Target, the N-acetyltransferase GCN5 from Micrococcaceae: MNLPAHALPPACLRPWKDTEADIDSILTAFEADDMAGQCAEPINSVAAARRWLEPWLDPINETAVAFAIDVDGLAVGHVMASAIDRRHDTAWVSYWVSSAARGTGLASRATAALADHCLGPLGLFRLELAYRVNNPSSASVARNAGFQVEGVERAKLRYLNEAGKPVRFDVETCARLGSDGPAPAVPLPICE

Starting design, a 63-residue minibinder: MEEIFYDAIEILKDEAKSVTDAESREEVLQKALDFAEENGLTEEIYPDKIKQIRRTAYAIRVI

This is the structural model for those sequences.
Amino acid sequence: MNLPAHALPPACLRPWKDTEADIDSILTAFEADDMAGQCAEPINSVAAARRWLEPWLDPINETAVAFAIDVDGLAVGHVMASAIDRRHDTAWVSYWVSSAARGTGLASRATAALADHCLGPLGLFRLELAYRVNNPSSASVARNAGFQVEGVERAKLRYLNEAGKPVRFDVETCARLGSDGPAPAVPLPICE
Amino acid sequence: MEEIFYDAIEILKDEAKSVTDAESREEVLQKALDFAEENGLTEEIYPDKIKQIRRTAYAIRVI
Repeated sequence: MNLPAHALPPACLRPWKDTEADIDSILTAFEADDMAGQCAEPINSVAAARRWLEPWLDPINETAVAFAIDVDGLAVGHVMASAIDRRHDTAWVSYWVSSAARGTGLASRATAALADHCLGPLGLFRLELAYRVNNPSSASVARNAGFQVEGVERAKLRYLNEAGKPVRFDVETCARLGSDGPAPAVPLPICE
Repeated sequence: MEEIFYDAIEILKDEAKSVTDAESREEVLQKALDFAEENGLTEEIYPDKIKQIRRTAYAIRVI
């Protein structure tokens, strides 16, 4: 019983807040095993979650702009542009969505909204992202958010599997430009 | 110092994309911090810029 994304409970991008609810959302999201590598330290305490959150609360952060992905008042994800470089008007894009909220088109709509904000009001011109090819939902998110593949970095990343043996994954590199047309996905609105 | 700052961010962008664990990410961060310090962008004088370099090292990732 799936409704179209625009018919679901209200969803938007909003600023993160230093509240118990947002802290709890972060702690819950980082319990998932596939969140490894999303942060510098284990996010397994309120203090760690607050440290993770702190950069995104800072209104003078010149190198990043970040939003919580809000569904019906609850933060379920994060989308940001970072490494903002005003010499070239570029930034790096990344996101995560809590495991319970995946598979609904939310990441695509959030990333499209972030990109529209960056390429419009913020005046950036080029946004970049990359994903491992063993993560096929990321390819779908990038495409639907209006990003185009620019290259494949073959066997770039090495991981150890459960047996301790090395495995390697290709990385696809993508960009979206201010001169590109609108994304296929309908962007989320940006709320206060 | 603006150019030195953005050059440090570019080091992060180029190298953090190949990082798969925390130890390697700290090495990339230290490389960018060493570059900044060698060129006069020190934490004593530019604490906010150094803070931003640290934040950026943990923001850039392959999804």

The site spans several target strands and their neighbouring loops and helices. The binder's first helix lies along target Asp85, Arg87 and Trp92, while its third faces an acidic stretch containing target Glu54, Asp58 and Glu62. Its C-terminal tail reaches target Gln38 and Tyr95 and pairs with the backbone of target Ala130 and Arg132. All structures and binding effects here are computed, not measured.

## Candidate 1: R61Y

What is the binding outcome of R61Y, in the binder's tail?

Prediction: An improvement. Arg61 touches and hydrogen-bonds to target Gln38. Tyr61 bonds to that residue's backbone and also covers target Gly37, suggesting that a flat ring fits this loop better than a flexible cation. Binder Thr56 and Ala59 gain hydrogen bonds too. R61Y enters the working design.

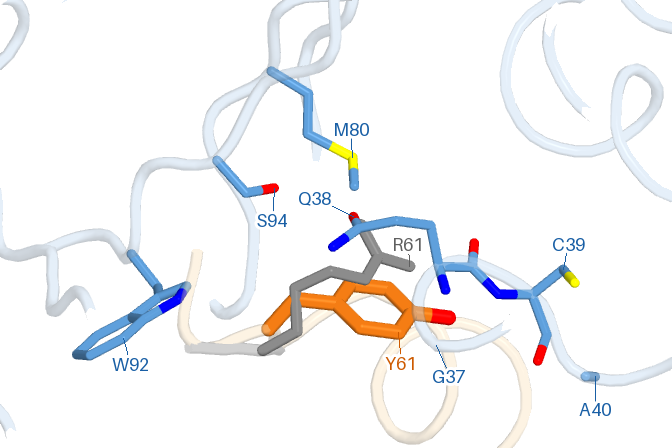
R61Y near target Gly37, Gln38 and Trp92, with the old side chain gray, the new one orange and target residues blue. Throughout, dashed lines are the polar contacts of just the one model drawn; the discussion ignores those that don't recur across predictions.

## Candidate 2: Y6M

What consequence does Y6M, in the first helix, have for binding?

Prediction: Binding weakens. Tyr6 lies across target Asp85, Arg86 and Arg87, with a backbone hydrogen bond to the last. Met6 loses that bond and the Arg86 contact, probably because a slender chain covers less of the loop than a ring. Tyr6 stays.

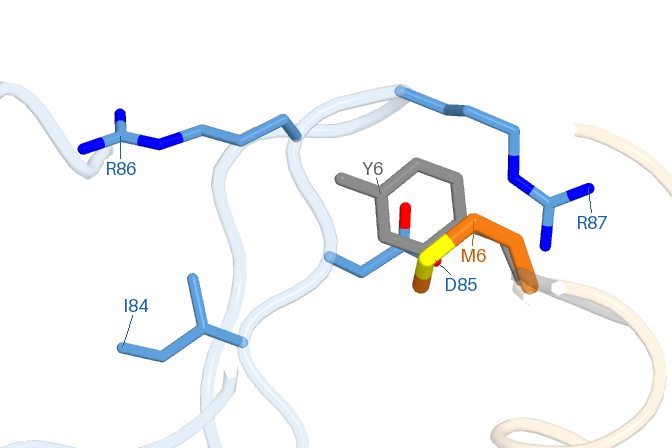
Y6M beside target Asp85, Arg86 and Arg87.

## Candidate 3: T56V

Is T56V, in the third helix, harmful or helpful to the complex?

Prediction: Neither; it is roughly neutral. The similarly sized valine keeps contact with target Ala83 and rests against target Thr63 instead of hydrogen-bonding to it. The hydroxyl appears dispensable, but without a gain the working design keeps Thr56.

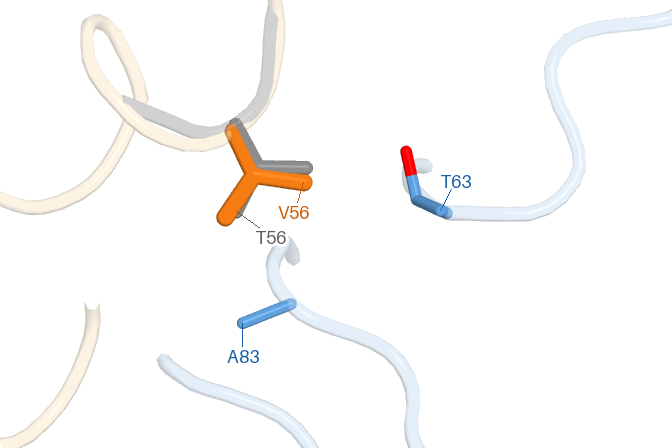
T56V beside target Thr63 and Ala83.

## Candidate 4: V62M

Would V62M, in the tail, count as an affinity-maturing change?

Prediction: No, it erodes affinity. Val62 nestles among target Ala130, Tyr131, Leu157 and Val171. Met62 loses Leu157, and the first helix loses bonds to target Arg87, despite new contacts elsewhere. This spot seems to suit the compact, branched valine, which is retained.

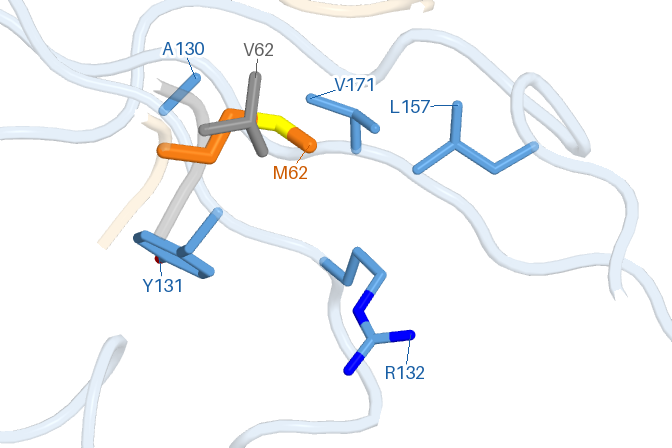
V62M among target Ala130, Tyr131, Leu157 and Val171.

## Candidate 5: I63Y

Should we worry that I63Y, at the binder's tip, might wreck binding?

Prediction: Yes, binding is expected to worsen. Like Ile63, Tyr63 touches target Tyr95 and Tyr131, and it adds contacts with target Ser94 and Asn135. However, binder Ala59 and Tyr61 lose their hydrogen bonds to target Ser82 and Gln38, so fitting the ring may disturb the rest of the tail. Ile63 stays.

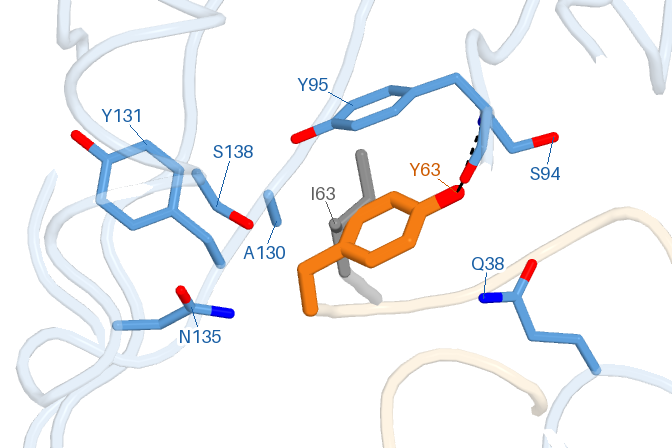
I63Y near target Ser94, Tyr95, Tyr131 and Asn135.

## Candidate 6: R55I

What is the binding outcome of R55I, in the third helix?

Prediction: No meaningful shift. Arg55 forms salt bridges with target Glu54 and Asp58, whereas Ile55 leans on target Pro55 and Trp56. Binder Lys51 takes over both bridges, which may explain the even trade. The change is not adopted.

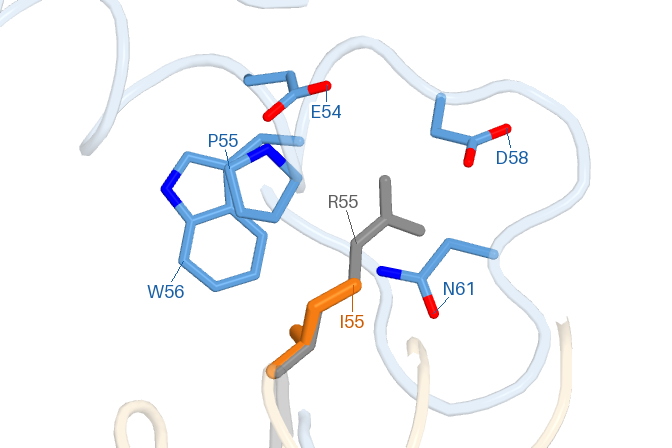
R55I beside target Glu54, Pro55, Trp56 and Asp58.

## Candidate 7: F5N and I63L

What do F5N and I63L together do to binding?

Prediction: Binding becomes far weaker. Phe5 in the first helix touches target Thr63, and Ile63 pairs the tail with the target backbone. Neither replacement holds a lasting contact, and the binder shifts position. The damage cannot be assigned to either change alone, and both are dropped.

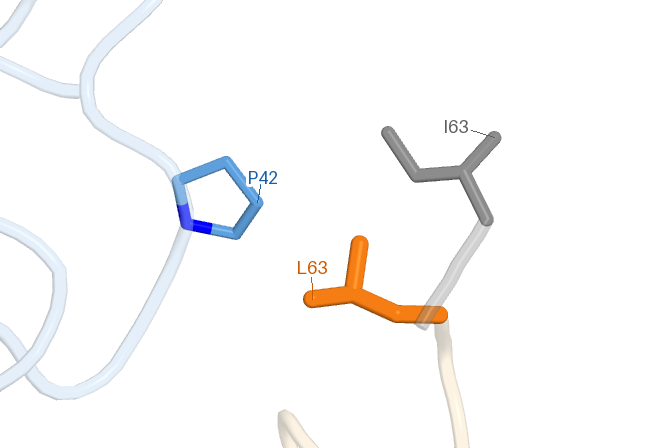
I63L near target Pro42, with the old binder superimposed on the new pose.

## Candidate 8: E3D and I60L

Are E3D and I60L together harmful or helpful?

Prediction: Roughly neutral. In the first helix, Asp3 preserves Glu3's salt bridge to target Arg87. In the tail, Leu60 still meets target Trp92 but no longer target Ala83. Conserving charge and hydrophobicity seems sufficient here. Neither change is carried forward.

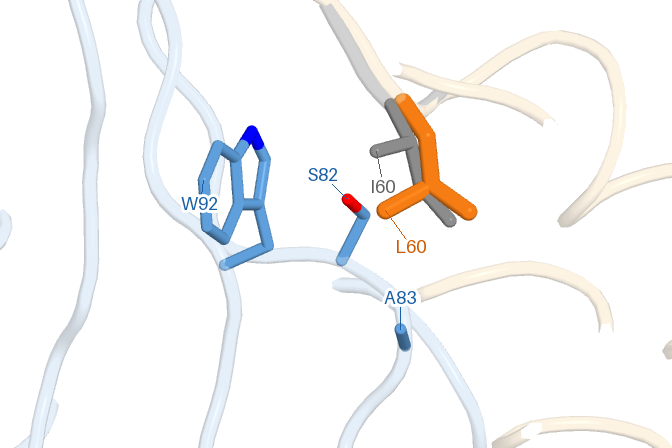
I60L near target Ser82, Ala83 and Trp92.

## Candidate 9: T20G and R55Q

Would T20G with R55Q mature affinity?

Prediction: No, affinity falls. Gly20 gives up the contacts that the binder's loop residue Thr20 makes with target Leu157 and Tyr159. Gln55 still touches target Pro55 but lacks Arg55's salt bridges, and the first helix loses its bridges to target Arg87. Either change could be responsible, and neither is kept.

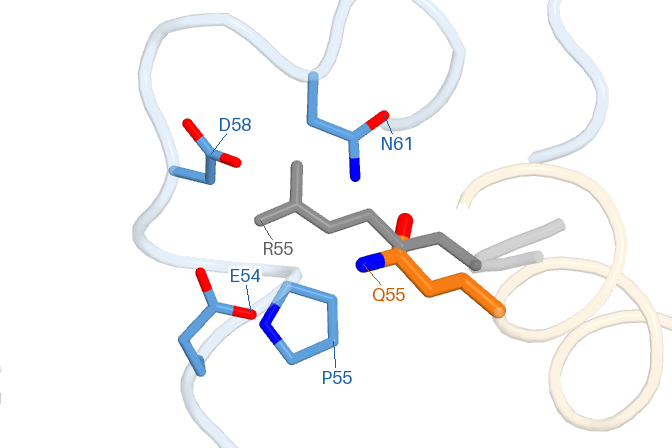
R55Q beside target Glu54, Pro55 and Asp58.

## Candidate 10: K17R

Should we worry that K17R, in the first helix, might wreck binding?

Prediction: No, it should enhance it. Arg17 keeps the lysine's contact with target Trp92 and adds a salt bridge to target Glu153, while binder Ser18 gains a hydrogen bond to target Lys156. Arginine's longer reach apparently outweighs its closeness to that positive lysine. K17R joins the working design.

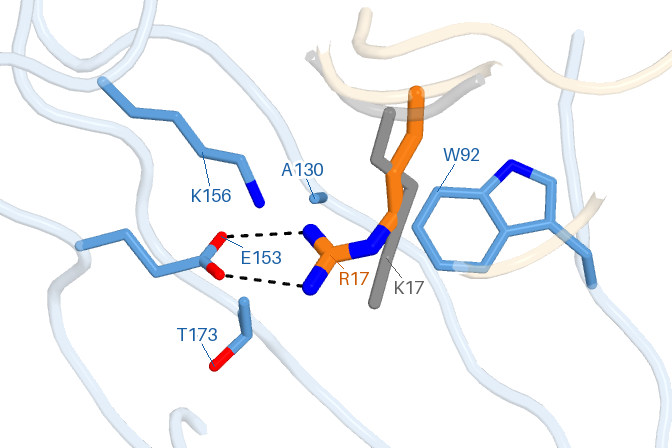
K17R among target Trp92, Glu153 and Lys156.

## Candidate 11: Y6Q

What is the binding outcome of Y6Q?

Prediction: A reduction. Like methionine, glutamine touches target Asp85 and Arg87 but loses target Arg86 and the backbone hydrogen bond. Since polar and nonpolar chains both fall short, the ring's shape probably matters. Tyr6 remains.

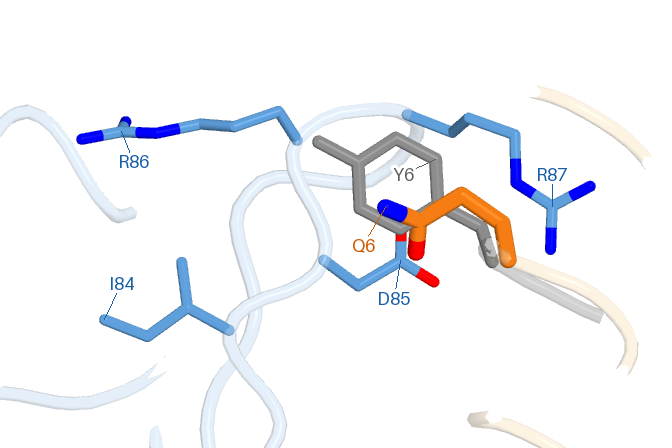
Y6Q beside target Asp85, Arg86 and Arg87.

## Candidate 12: K51L

What consequence does K51L, in the third helix, have for binding?

Prediction: Essentially none. Lys51 only grazes target Asp58, and Leu51 finds no stable partner, so there seems little to lose or gain. The working design keeps Lys51.

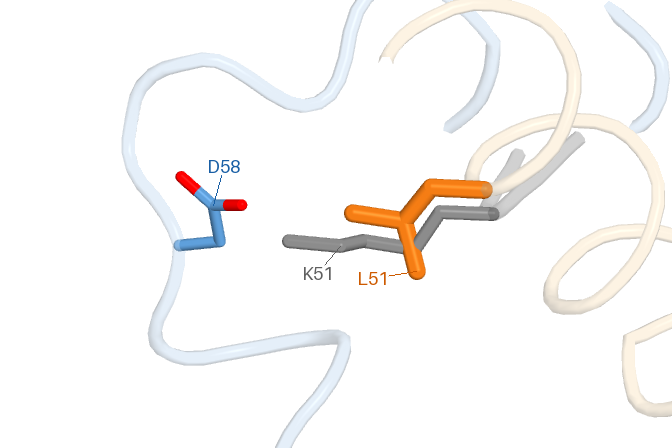
K51L near target Asp58.

## Candidate 13: Y6E and Y61W

Are Y6E and Y61W together harmful or helpful?

Prediction: Very harmful. Glu6 replaces the ring with a negative charge beside target Asp85, likely causing repulsion. Trp61 leaves target Gly37 and reaches target Met80, Ser94, Tyr95 and Trp96. Those added contacts do not rescue the pair, though tryptophan's own effect is unknown. Both changes are dropped.

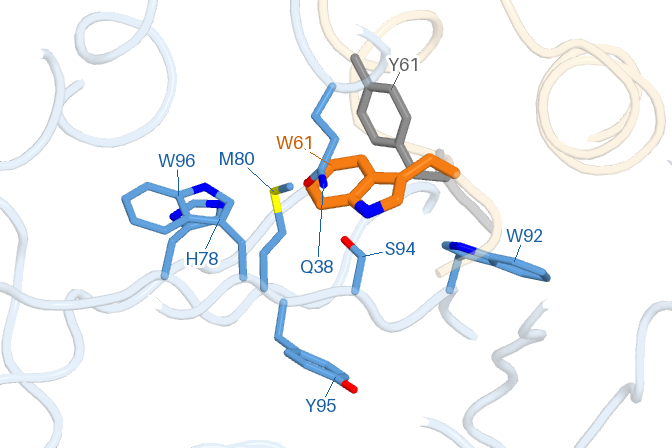
Y61W among target Gln38, Met80, Tyr95 and Trp96.

## Candidate 14: Q52N and R55Y

Would Q52N with R55Y, both in the third helix, mature affinity?

Prediction: Yes, affinity rises. Gln52 hydrogen-bonds to the target backbone at Glu62; the shorter Asn52 also does so at target Ile60 and Thr63. Tyr55 trades arginine's salt bridges for a hydrogen bond to target Asp58 and added packing against target Asn61, while binder Lys51 bridges to Asp58. The pair seems to fit this loop more closely, and both changes enter the working design.

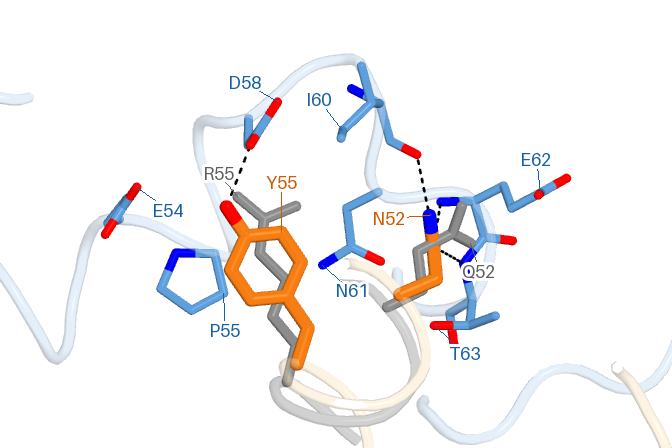
Q52N and R55Y along target Asp58, Ile60, Asn61, Glu62 and Thr63.

## Candidate 15: N52L

Should we worry that N52L might wreck binding?

Prediction: No, it seems to leave binding alone. Leu52 forfeits asparagine's hydrogen bonds but sits against target Ile60, Asn61 and Thr63, and binder Tyr55 gains a bond to target Glu54. The lost bonds therefore look replaceable. With no gain, Asn52 stays.

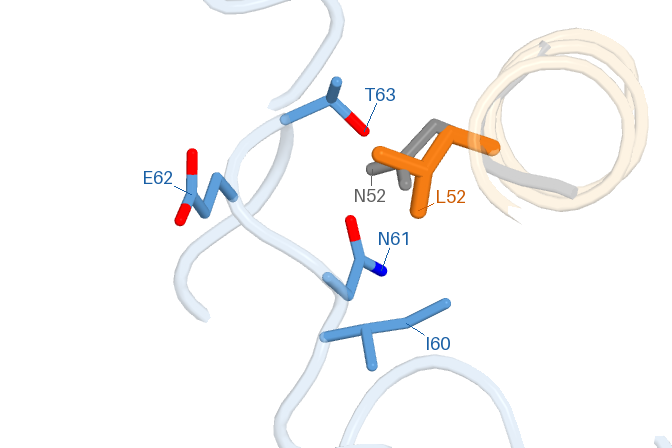
N52L beside target Ile60, Asn61 and Thr63.

## Candidate 16: I60K

What is the binding outcome of I60K, in the tail?

Prediction: A reduction. Binder Ile60 rests on target Ala83 and Trp92, whereas Lys60 turns toward target Gly37, and binder Lys13 loses its salt bridge to target Glu128. A charged group probably suits this nonpolar patch poorly, consistent with leucine being tolerated earlier. The change is dropped.

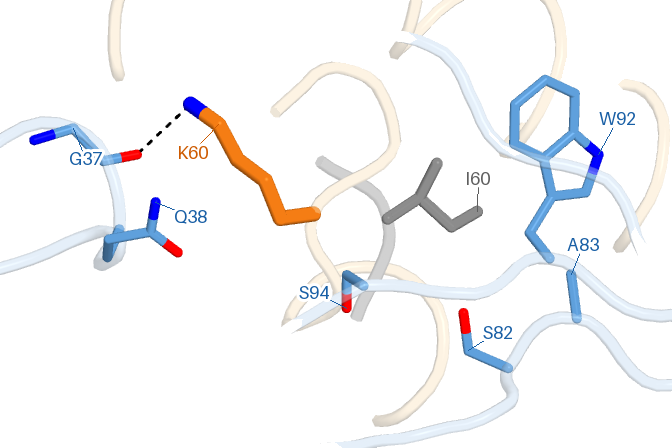
I60K near target Gly37, Ala83 and Trp92.

## The resulting design

The best design is candidate 14, which carries K17R, Q52N, R55Y and R61Y. It is predicted to bind far better than the start, with a confidently modelled interface.

Final sequence: MEEIFYDAIEILKDEARSVTDAESREEVLQKALDFAEENGLTEEIYPDKIKNIRYTAYAIYVI

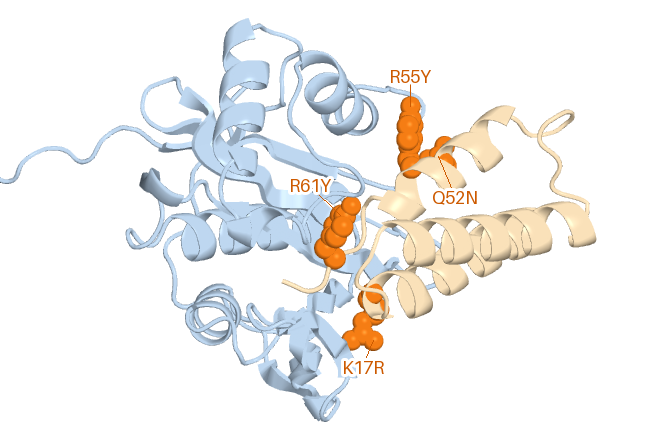
The final complex, with the target pale blue, the binder pale orange and the changed side chains as orange spheres.

## What this target wants

In the binder's first helix, the predictions favor tyrosine at position 6, against the target's Asp85–Arg87 loop, and arginine at 17, within reach of target Glu153. In the tail, they favor tyrosine at 61 among branched hydrophobic residues at 60, 62 and 63, with the backbone paired to target Ala130 and Arg132.

The third helix is more forgiving. Asn52 with Tyr55 is favored as a pair, but hydrophobic replacements at 51, 52, 55 and 56 each leave predicted binding about level.

The predictions argue against flexible chains in place of Tyr6, lysine at binder position 60, and larger residues at 62 or 63, even when these add contacts. Binder Phe5 and Thr20 are prudent to keep, although their replacements appear only in paired changes.